Q: The target is the non-repeat region domain-containing protein of UDP-3-O-[3-hydroxymyristoyl] glucosamine N-acyltransferase from Marinobacter, and the binder is a nanobody.

Target: MELTMTKRSYRLGDIASELGAELKGNPDTEINGLATLQAASPGQIAFLANPSYGRYLTETSASAVILSQSTADQCPTNVLLLDNPYLAMLA

Starting design: QVQLQESGGGLVQAGGSLRLSCAASGRTSSVILNGWFRQAPGKEREFVAAILGRFALTNYADSVKGRFTISRDNAKNTVYLQMNSLKPEDTAVYYCAALFLLRGGEIYNYWGQGTQVTVSS

A model of the two together, with the target as the first chain:
């Protein structure tokens, strides 16, 4: 097992497997960062910190997005599906 | 169930440092996301930092970038927030949050009780 806190990048397929998410896209995509959806850049996986920011799905520069099934078709990049209506952090 | 307990808050002078800890206990199967949020009196809760699963993939609010570090000790199931170069504007109740995947495929948000951080000039 290659376990390191300083690893530069991760394969998207490995992230999907660890999180228990279904991957729609290329499992060999390299991920080296985490970002909110509205601030994401290439190489980053994005999450939706606020449900109202869903409008950024079509314009995100993220290499992958964590989404529910119902929003996946709008996303122009790789998707990690978690079949749960509460994918964003709630306040 | 799952419980999150923050610790490490307190009173500190500006320029000082604190390390917050968030220990998770109870029934969990997989962590998806751990985060820190804060709320000052009269203000909305705001995002501070997040770490994805058991990976070294992190994100920070612009206001804390370069000063705060989120980390996770997987052996202890504990998430940390190292806060350096503290400013009076950092004064808030700090909340640990976690998104877990439980048995049966359900995902739940969990929040701690909060720990007070007060930064004096």
């Amino acid at each position: 097992m290659e376990l390191t806190m300083t690893k530069r990048s991760y394969r998207l397929g490995d992230i999907a497997s660890e999180l228990g998410a279904e991957l729609k896209g290329n499992p060999d995509t390299e991920i080296n960062g985490l970002a909110t959806l509205q601030a994401a850049s290439p190489g980053q996986i994005a999450f939706l910190a606020n449900p109202s920011y869903g409008r950024y799905l079509t314009e995100t520069s993220a290499s992958a997005v964590i989404l529910s099934q119902s929003t996946a078709d709008q996303c122009p990049t790789n998707v990690l599906l978690l079949d749960n209506p509460y994918l964003a952090m709630l306040a | 169930q799952v419980q999150l307990q923050e610790s490490g808050g307190g009173l500190v002078q500006a320029g000082g440092s604190l390390r917050l800890s968030c220990a998770a206990s109870g029934r969990t199967s997989s962590v998806i996301l751990n985060g820190w949020f804060r709320q000052a009196p009269g203000k909305e809760r705001e995002f501070v930092a997040a770490i994805l699963g058991r990976f070294a993939l992190t994100n920070y609010a612009d206001s804390v970038k370069g000063r705060f570090t989120i980390s996770r000790d997987n052996a202890k199931n504990t998430v940390y927030l190292q806060m350096n170069s503290l400013k009076p504007e950092d004064t808030a109740v700090y909340y640990c949050a976690a998104l877990f995947l439980l048995r049966g495929g359900e995902i739940y948000n969990y929040w701690g009780q909060g720990t007070q951080v007060t930064v004096s000039s």

How does it sit?

A: All structures and binding outcomes here are computed predictions, not measurements. With each chain numbered sequentially, CDR2 residues Leu52, Phe55, Leu57 and Asn59 cover a patch including target Tyr10, Ile15 and Leu34, while Arg54 pairs with target Glu18. CDR1's Leu33 meets target Phe47, and CDR3's Ile107 meets target Leu82.

Q: Calling the best design so far the template, should Phe55Arg bind worse than it?

A: Yes, it is predicted to bind worse. Phe55 lies against target Tyr10, Ile15 and Glu18. Losing that packing may matter, but the arginine design cannot be placed reliably.

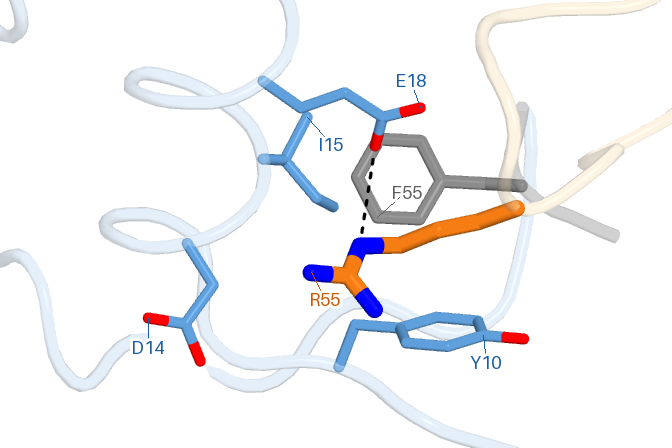
Phe55Arg, with the old side chain gray, the new one orange, and target Tyr10, Ile15 and Glu18 blue. Throughout, dashed lines are the polar contacts of just the one model drawn; the description keeps to bonds found in a majority of the models.

Q: Is the predicted effect of Leu101Arg on affinity positive, negative or null?

A: Strongly positive, making this the template. In CDR3, leucine only grazes target Leu19 and Gly20, whereas arginine hydrogen-bonds to their backbone, plausibly anchoring the loop. Contacts also appear with target Asn84, Leu87 and Ala88.

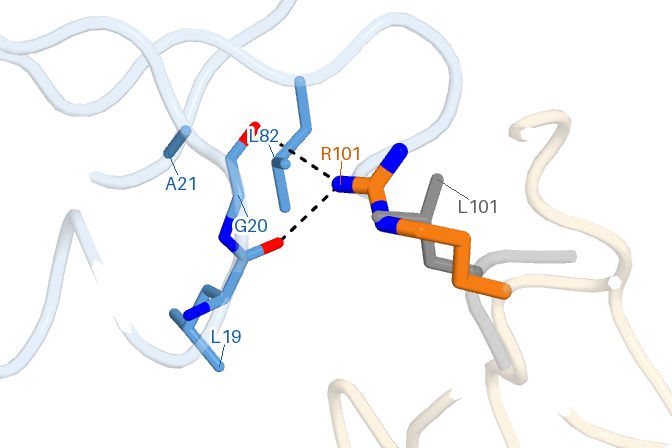
Leu101Arg beside target Leu19 and Gly20.

Q: Should Phe55Pro+Asn59Leu+Tyr108Lys bind less or more avidly?

A: Far less avidly, in a different modelled pose. Pro55 retains only target Glu18, Leu59 leaves target Leu34 for Tyr10 and Ile31 through Gly33, and Lys108 finds no stable partner. No single substitution can be blamed.

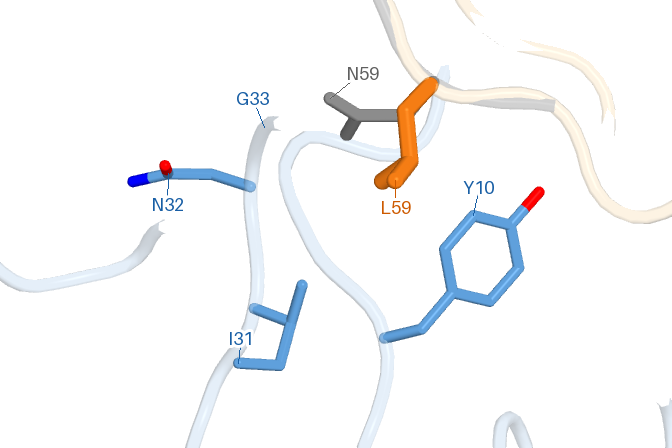
Asn59Leu near target Tyr10 and Ile31 through Gly33, with the old binder overlaid on the new pose.

Q: Is Tyr108Lys alone a stronger or weaker binder?

A: Stronger, by prediction, and it joins the template. Both side chains merely brush target Asn84, and binder Leu99 shifts toward that residue. The contacts do not clearly explain the gain.

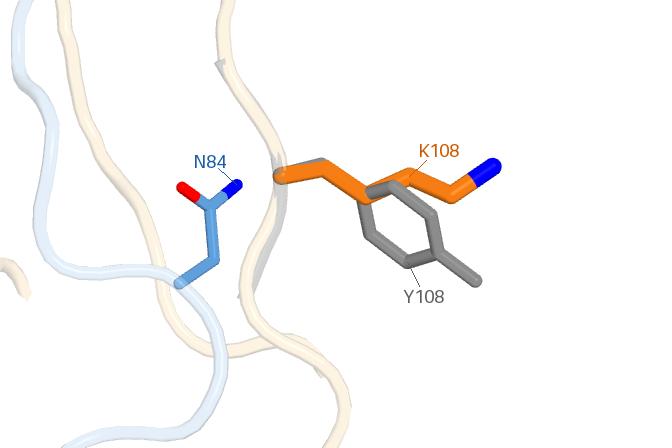
Tyr108Lys beside target Asn84.

Q: What is the expected effect of Asn34Thr+Asn59Leu+Ile107Thr?

A: Neutral, so the template stays. Thr34 loses a faint contact with target Leu87. Leu59 trades a hydrogen bond to target Leu34's backbone for packing against target Phe47, while Thr107 adds hydrogen bonds to target Asp83. Gains and losses may cancel.

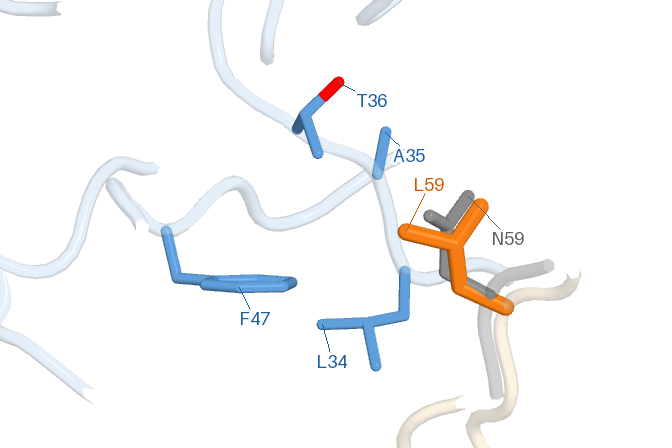
Asn59Leu among target Leu34, Ala35 and Phe47.

Q: Should Asn59Leu alone bind worse than the template?

A: Yes, the prediction is worse. Leucine again reaches target Phe47, but its side chain cannot hydrogen-bond to target Leu34. Binder Phe47 and Ala50 also lose that target ring, so the exchange appears unfavorable here.

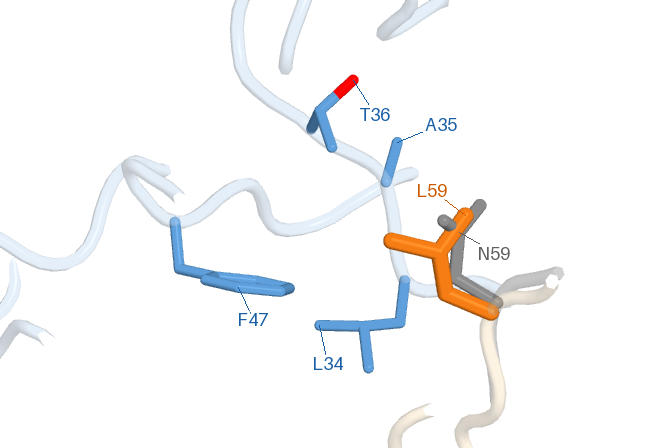
Asn59Leu alone, with target Leu34, Ala35 and Phe47.

Q: Is Leu52Ala positive, negative or null for affinity?

A: Strongly negative in the prediction. Leucine spans target Leu34 and Ile45; alanine reaches only the former, probably leaving a hydrophobic hollow underfilled.

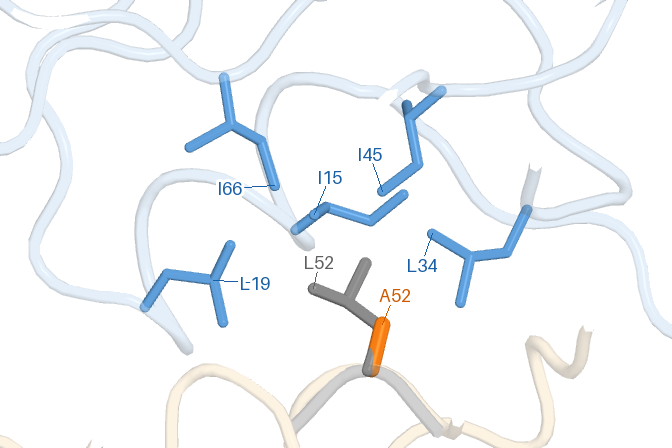
Leu52Ala facing target Leu34 and Ile45.

Q: Is Leu99Arg expected to bind less or more avidly?

A: Far less avidly. CDR3's Leu99 rests against target Asn84 and Pro85. Arginine instead hydrogen-bonds to the backbone of target Asn84 and Tyr86, while binder Leu33 and Phe37 lose hydrophobic contacts. The new bonds apparently cannot repay that loss.

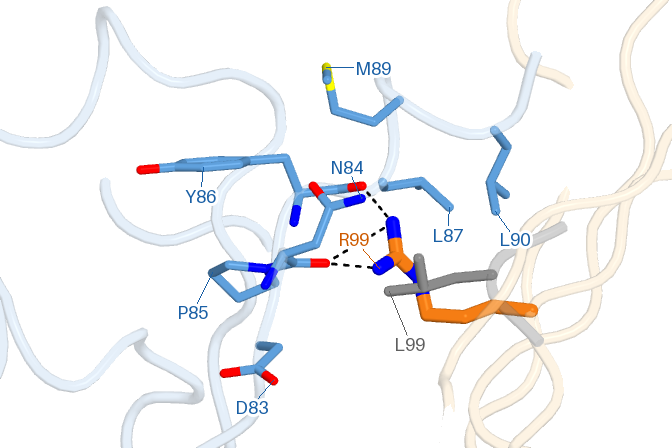
Leu99Arg along target Asn84, Pro85 and Tyr86.

Q: Is Leu33Met+Phe55Leu+Leu57Pro stronger or weaker?

A: Much weaker, as modelled. Met33 keeps leucine's partners. Leu55 replaces the ring's packing with a backbone hydrogen bond to target Tyr10, and Pro57 exchanges target Ile31 and Asn32 for Leu34. Disturbed CDR2 packing is a plausible cause, though the effects are inseparable.

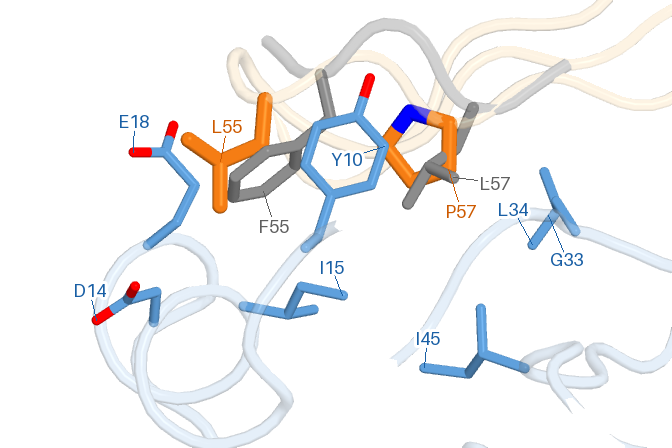
Leu57Pro and Phe55Leu near target Tyr10, Ile15 and Leu34.

Q: Briefly, what should Ser30His+Gly53Arg+Arg54Lys do to binding?

A: The predicted effect is sharply negative. Ser30 and Gly53 skim target Glu18 and Leu19 respectively, and their larger replacements make no lasting contact. Lys54 preserves the salt bridge, but binder Leu52, Ala56 and Leu57 lose contacts, suggesting that CDR2 sits less well.

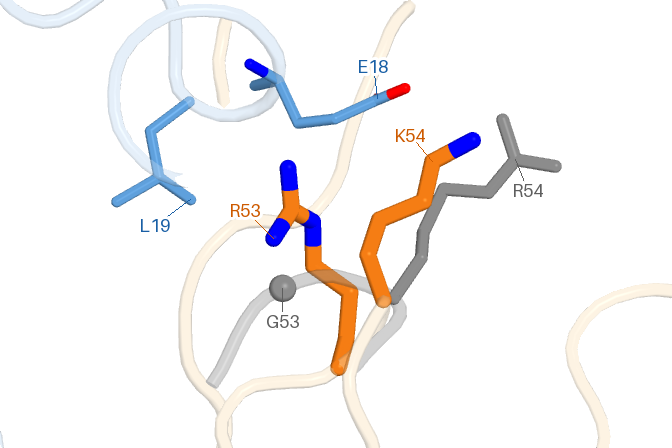
Arg54Lys and Gly53Arg beside target Glu18 and Leu19.

Q: Should Ala56Ser+Asn59Ile+Ile107Trp bind worse?

A: Yes, far worse by prediction. Each position loses a hydrogen bond, to target Tyr10, Leu34 and Asn84 respectively. Tryptophan also scarcely engages target Leu82, where Ile107 packs, so its bulk may fit poorly.

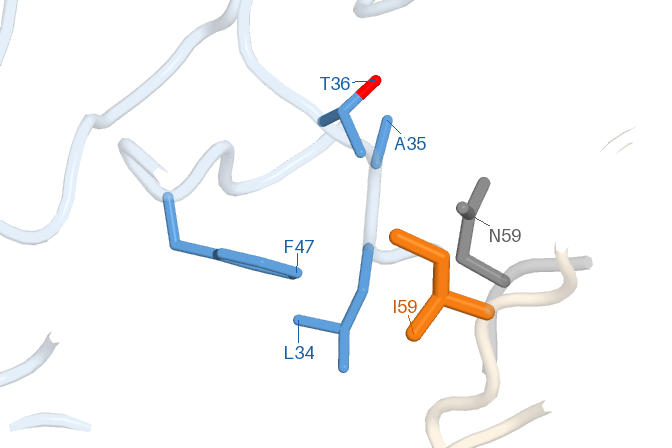
Asn59Ile against target Leu34, Ala35 and Thr36.

Q: Is the computed effect of Phe55Gln positive, negative or null?

A: Strongly negative. Glutamine keeps target Tyr10 but loses Ile15 and Glu18 on the target's helix. A flexible polar side chain seems a poor match for this partly hydrophobic surface.

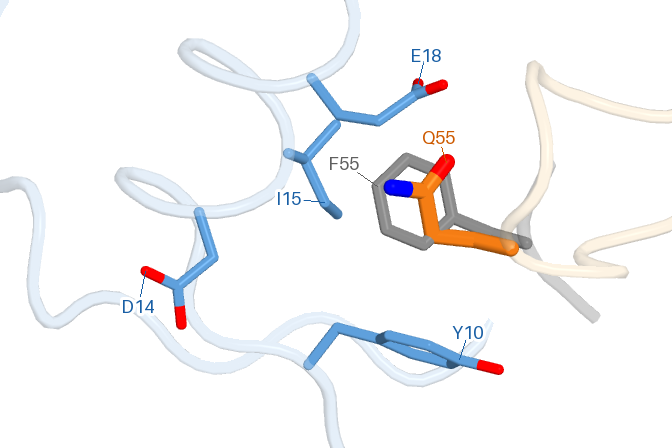
Phe55Gln near target Tyr10, Ile15 and Glu18.

Q: Should Leu57Met bind less or more avidly?

A: About equally, as predicted, so leucine stays. Methionine keeps target Tyr10, Ile31 and Gly33 while swapping Asn32 for Ile15, suggesting that a similarly sized hydrophobic residue serves as well.

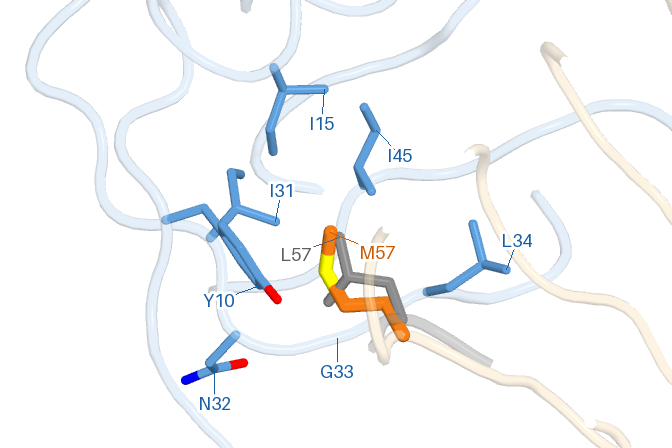
Leu57Met among target Tyr10, Ile15 and Ile31.

Q: Is Phe55Pro+Asn59Leu+Ile107Thr stronger or weaker?

A: Stronger in the prediction, and it becomes the template. Pro55 gives up target Glu18 but holds Tyr10 and Ile15. Leu59 again trades its hydrogen bond for target Phe47, and Thr107 keeps target Leu82 while adding hydrogen bonds to Asp83. Since Asn59Leu alone fares worse, its companions seem to matter, but neither is tested singly.

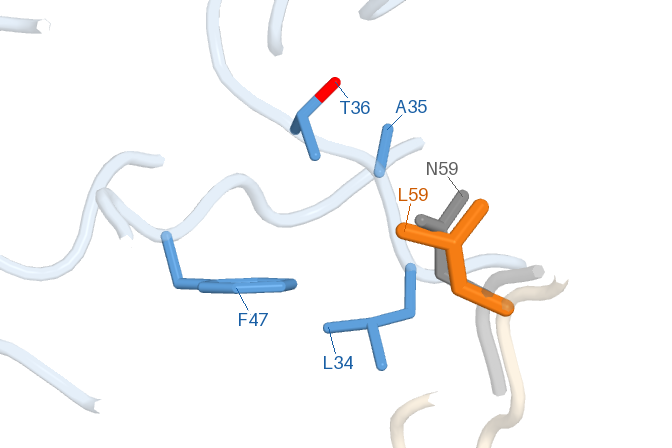
Asn59Leu beside target Leu34, Ala35 and Phe47.

Q: In short, what is the expected effect of Ala50Leu+Leu59Phe+Leu99Thr?

A: Very negative. Leu50 adds target Leu34 and Phe59 adds target Thr36, but Thr99 forfeits leucine's packing along target Pro85 through Leu87. Binder Leu33 also loses its contacts, perhaps crowded out by the larger side chains.

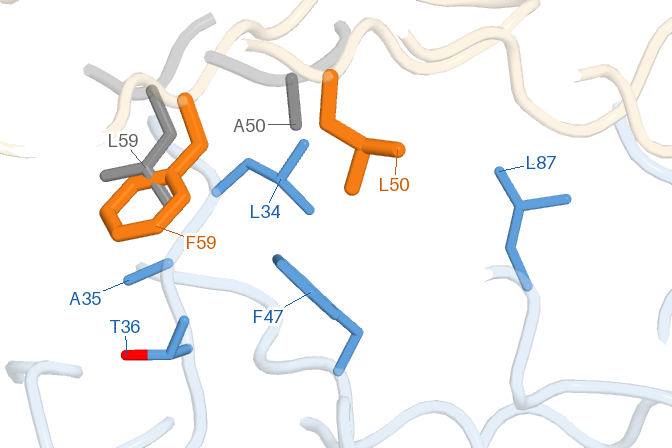
Leu59Phe and Ala50Leu near target Leu34, Thr36 and Phe47.

Q: Should Leu52Phe+Pro55Met+Thr58Phe bind worse than the template?

A: Yes, it is predicted to be far worse. Phe52 adds target Leu19, Ile45 and Ile66, Met55 adds target Glu18, and position 58 remains peripheral. Binder Leu33, Ala50 and Arg54 lose some packing, but the contacts do not readily explain so large a drop.

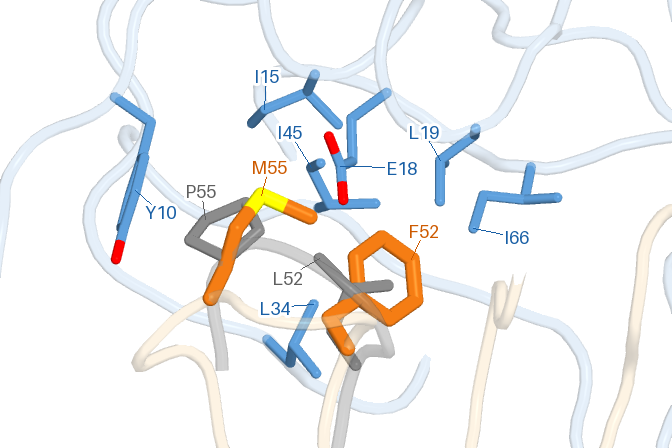
Leu52Phe and Pro55Met among target Tyr10, Glu18, Leu34 and Ile45.

Q: Which design is best overall?

A: The one carrying Phe55Pro+Asn59Leu+Leu101Arg+Ile107Thr+Tyr108Lys. It is predicted to bind far better than the start, with a confidently modelled interface.

Final design: QVQLQESGGGLVQAGGSLRLSCAASGRTSSVILNGWFRQAPGKEREFVAAILGRPALTLYADSVKGRFTISRDNAKNTVYLQMNSLKPEDTAVYYCAALFRLRGGETKNYWGQGTQVTVSS

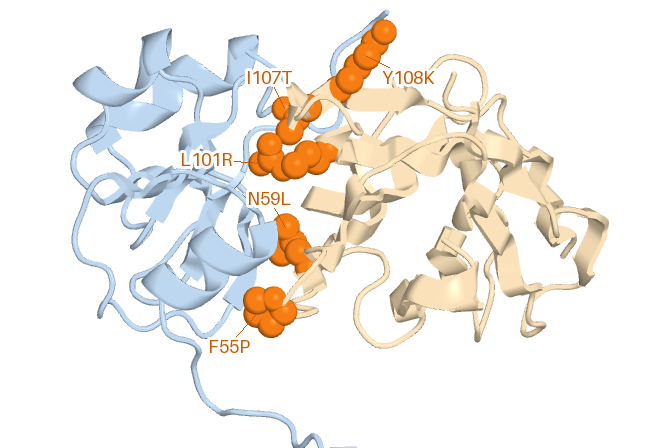
The final complex, with the target pale blue, the binder pale orange and the substituted side chains as orange spheres.

Q: What does this target want from a binder?

A: The predictions favor medium-sized hydrophobic side chains: binder Leu33 and Leu52 around target Leu34 and Phe47, leucine or methionine at 57 beside target Tyr10, and Leu99 along target Pro85 through Leu87. Position 55 favors nonpolar packing against target Tyr10 and Ile15, from phenylalanine or, alongside Leu59 and Thr107, proline.

Among polar residues, they favor Arg101 reaching the backbone of target Leu19 and Gly20, and Lys108 for unclear reasons. The best design also pairs Arg54 with target Glu18 and Thr107 with target Asp83.

They disfavor alanine at binder position 52, arginine or glutamine at 55, arginine at 99, and Asn59Leu on its own. Combinations that add bulk to CDR2 also fare poorly, even where they touch more of the target.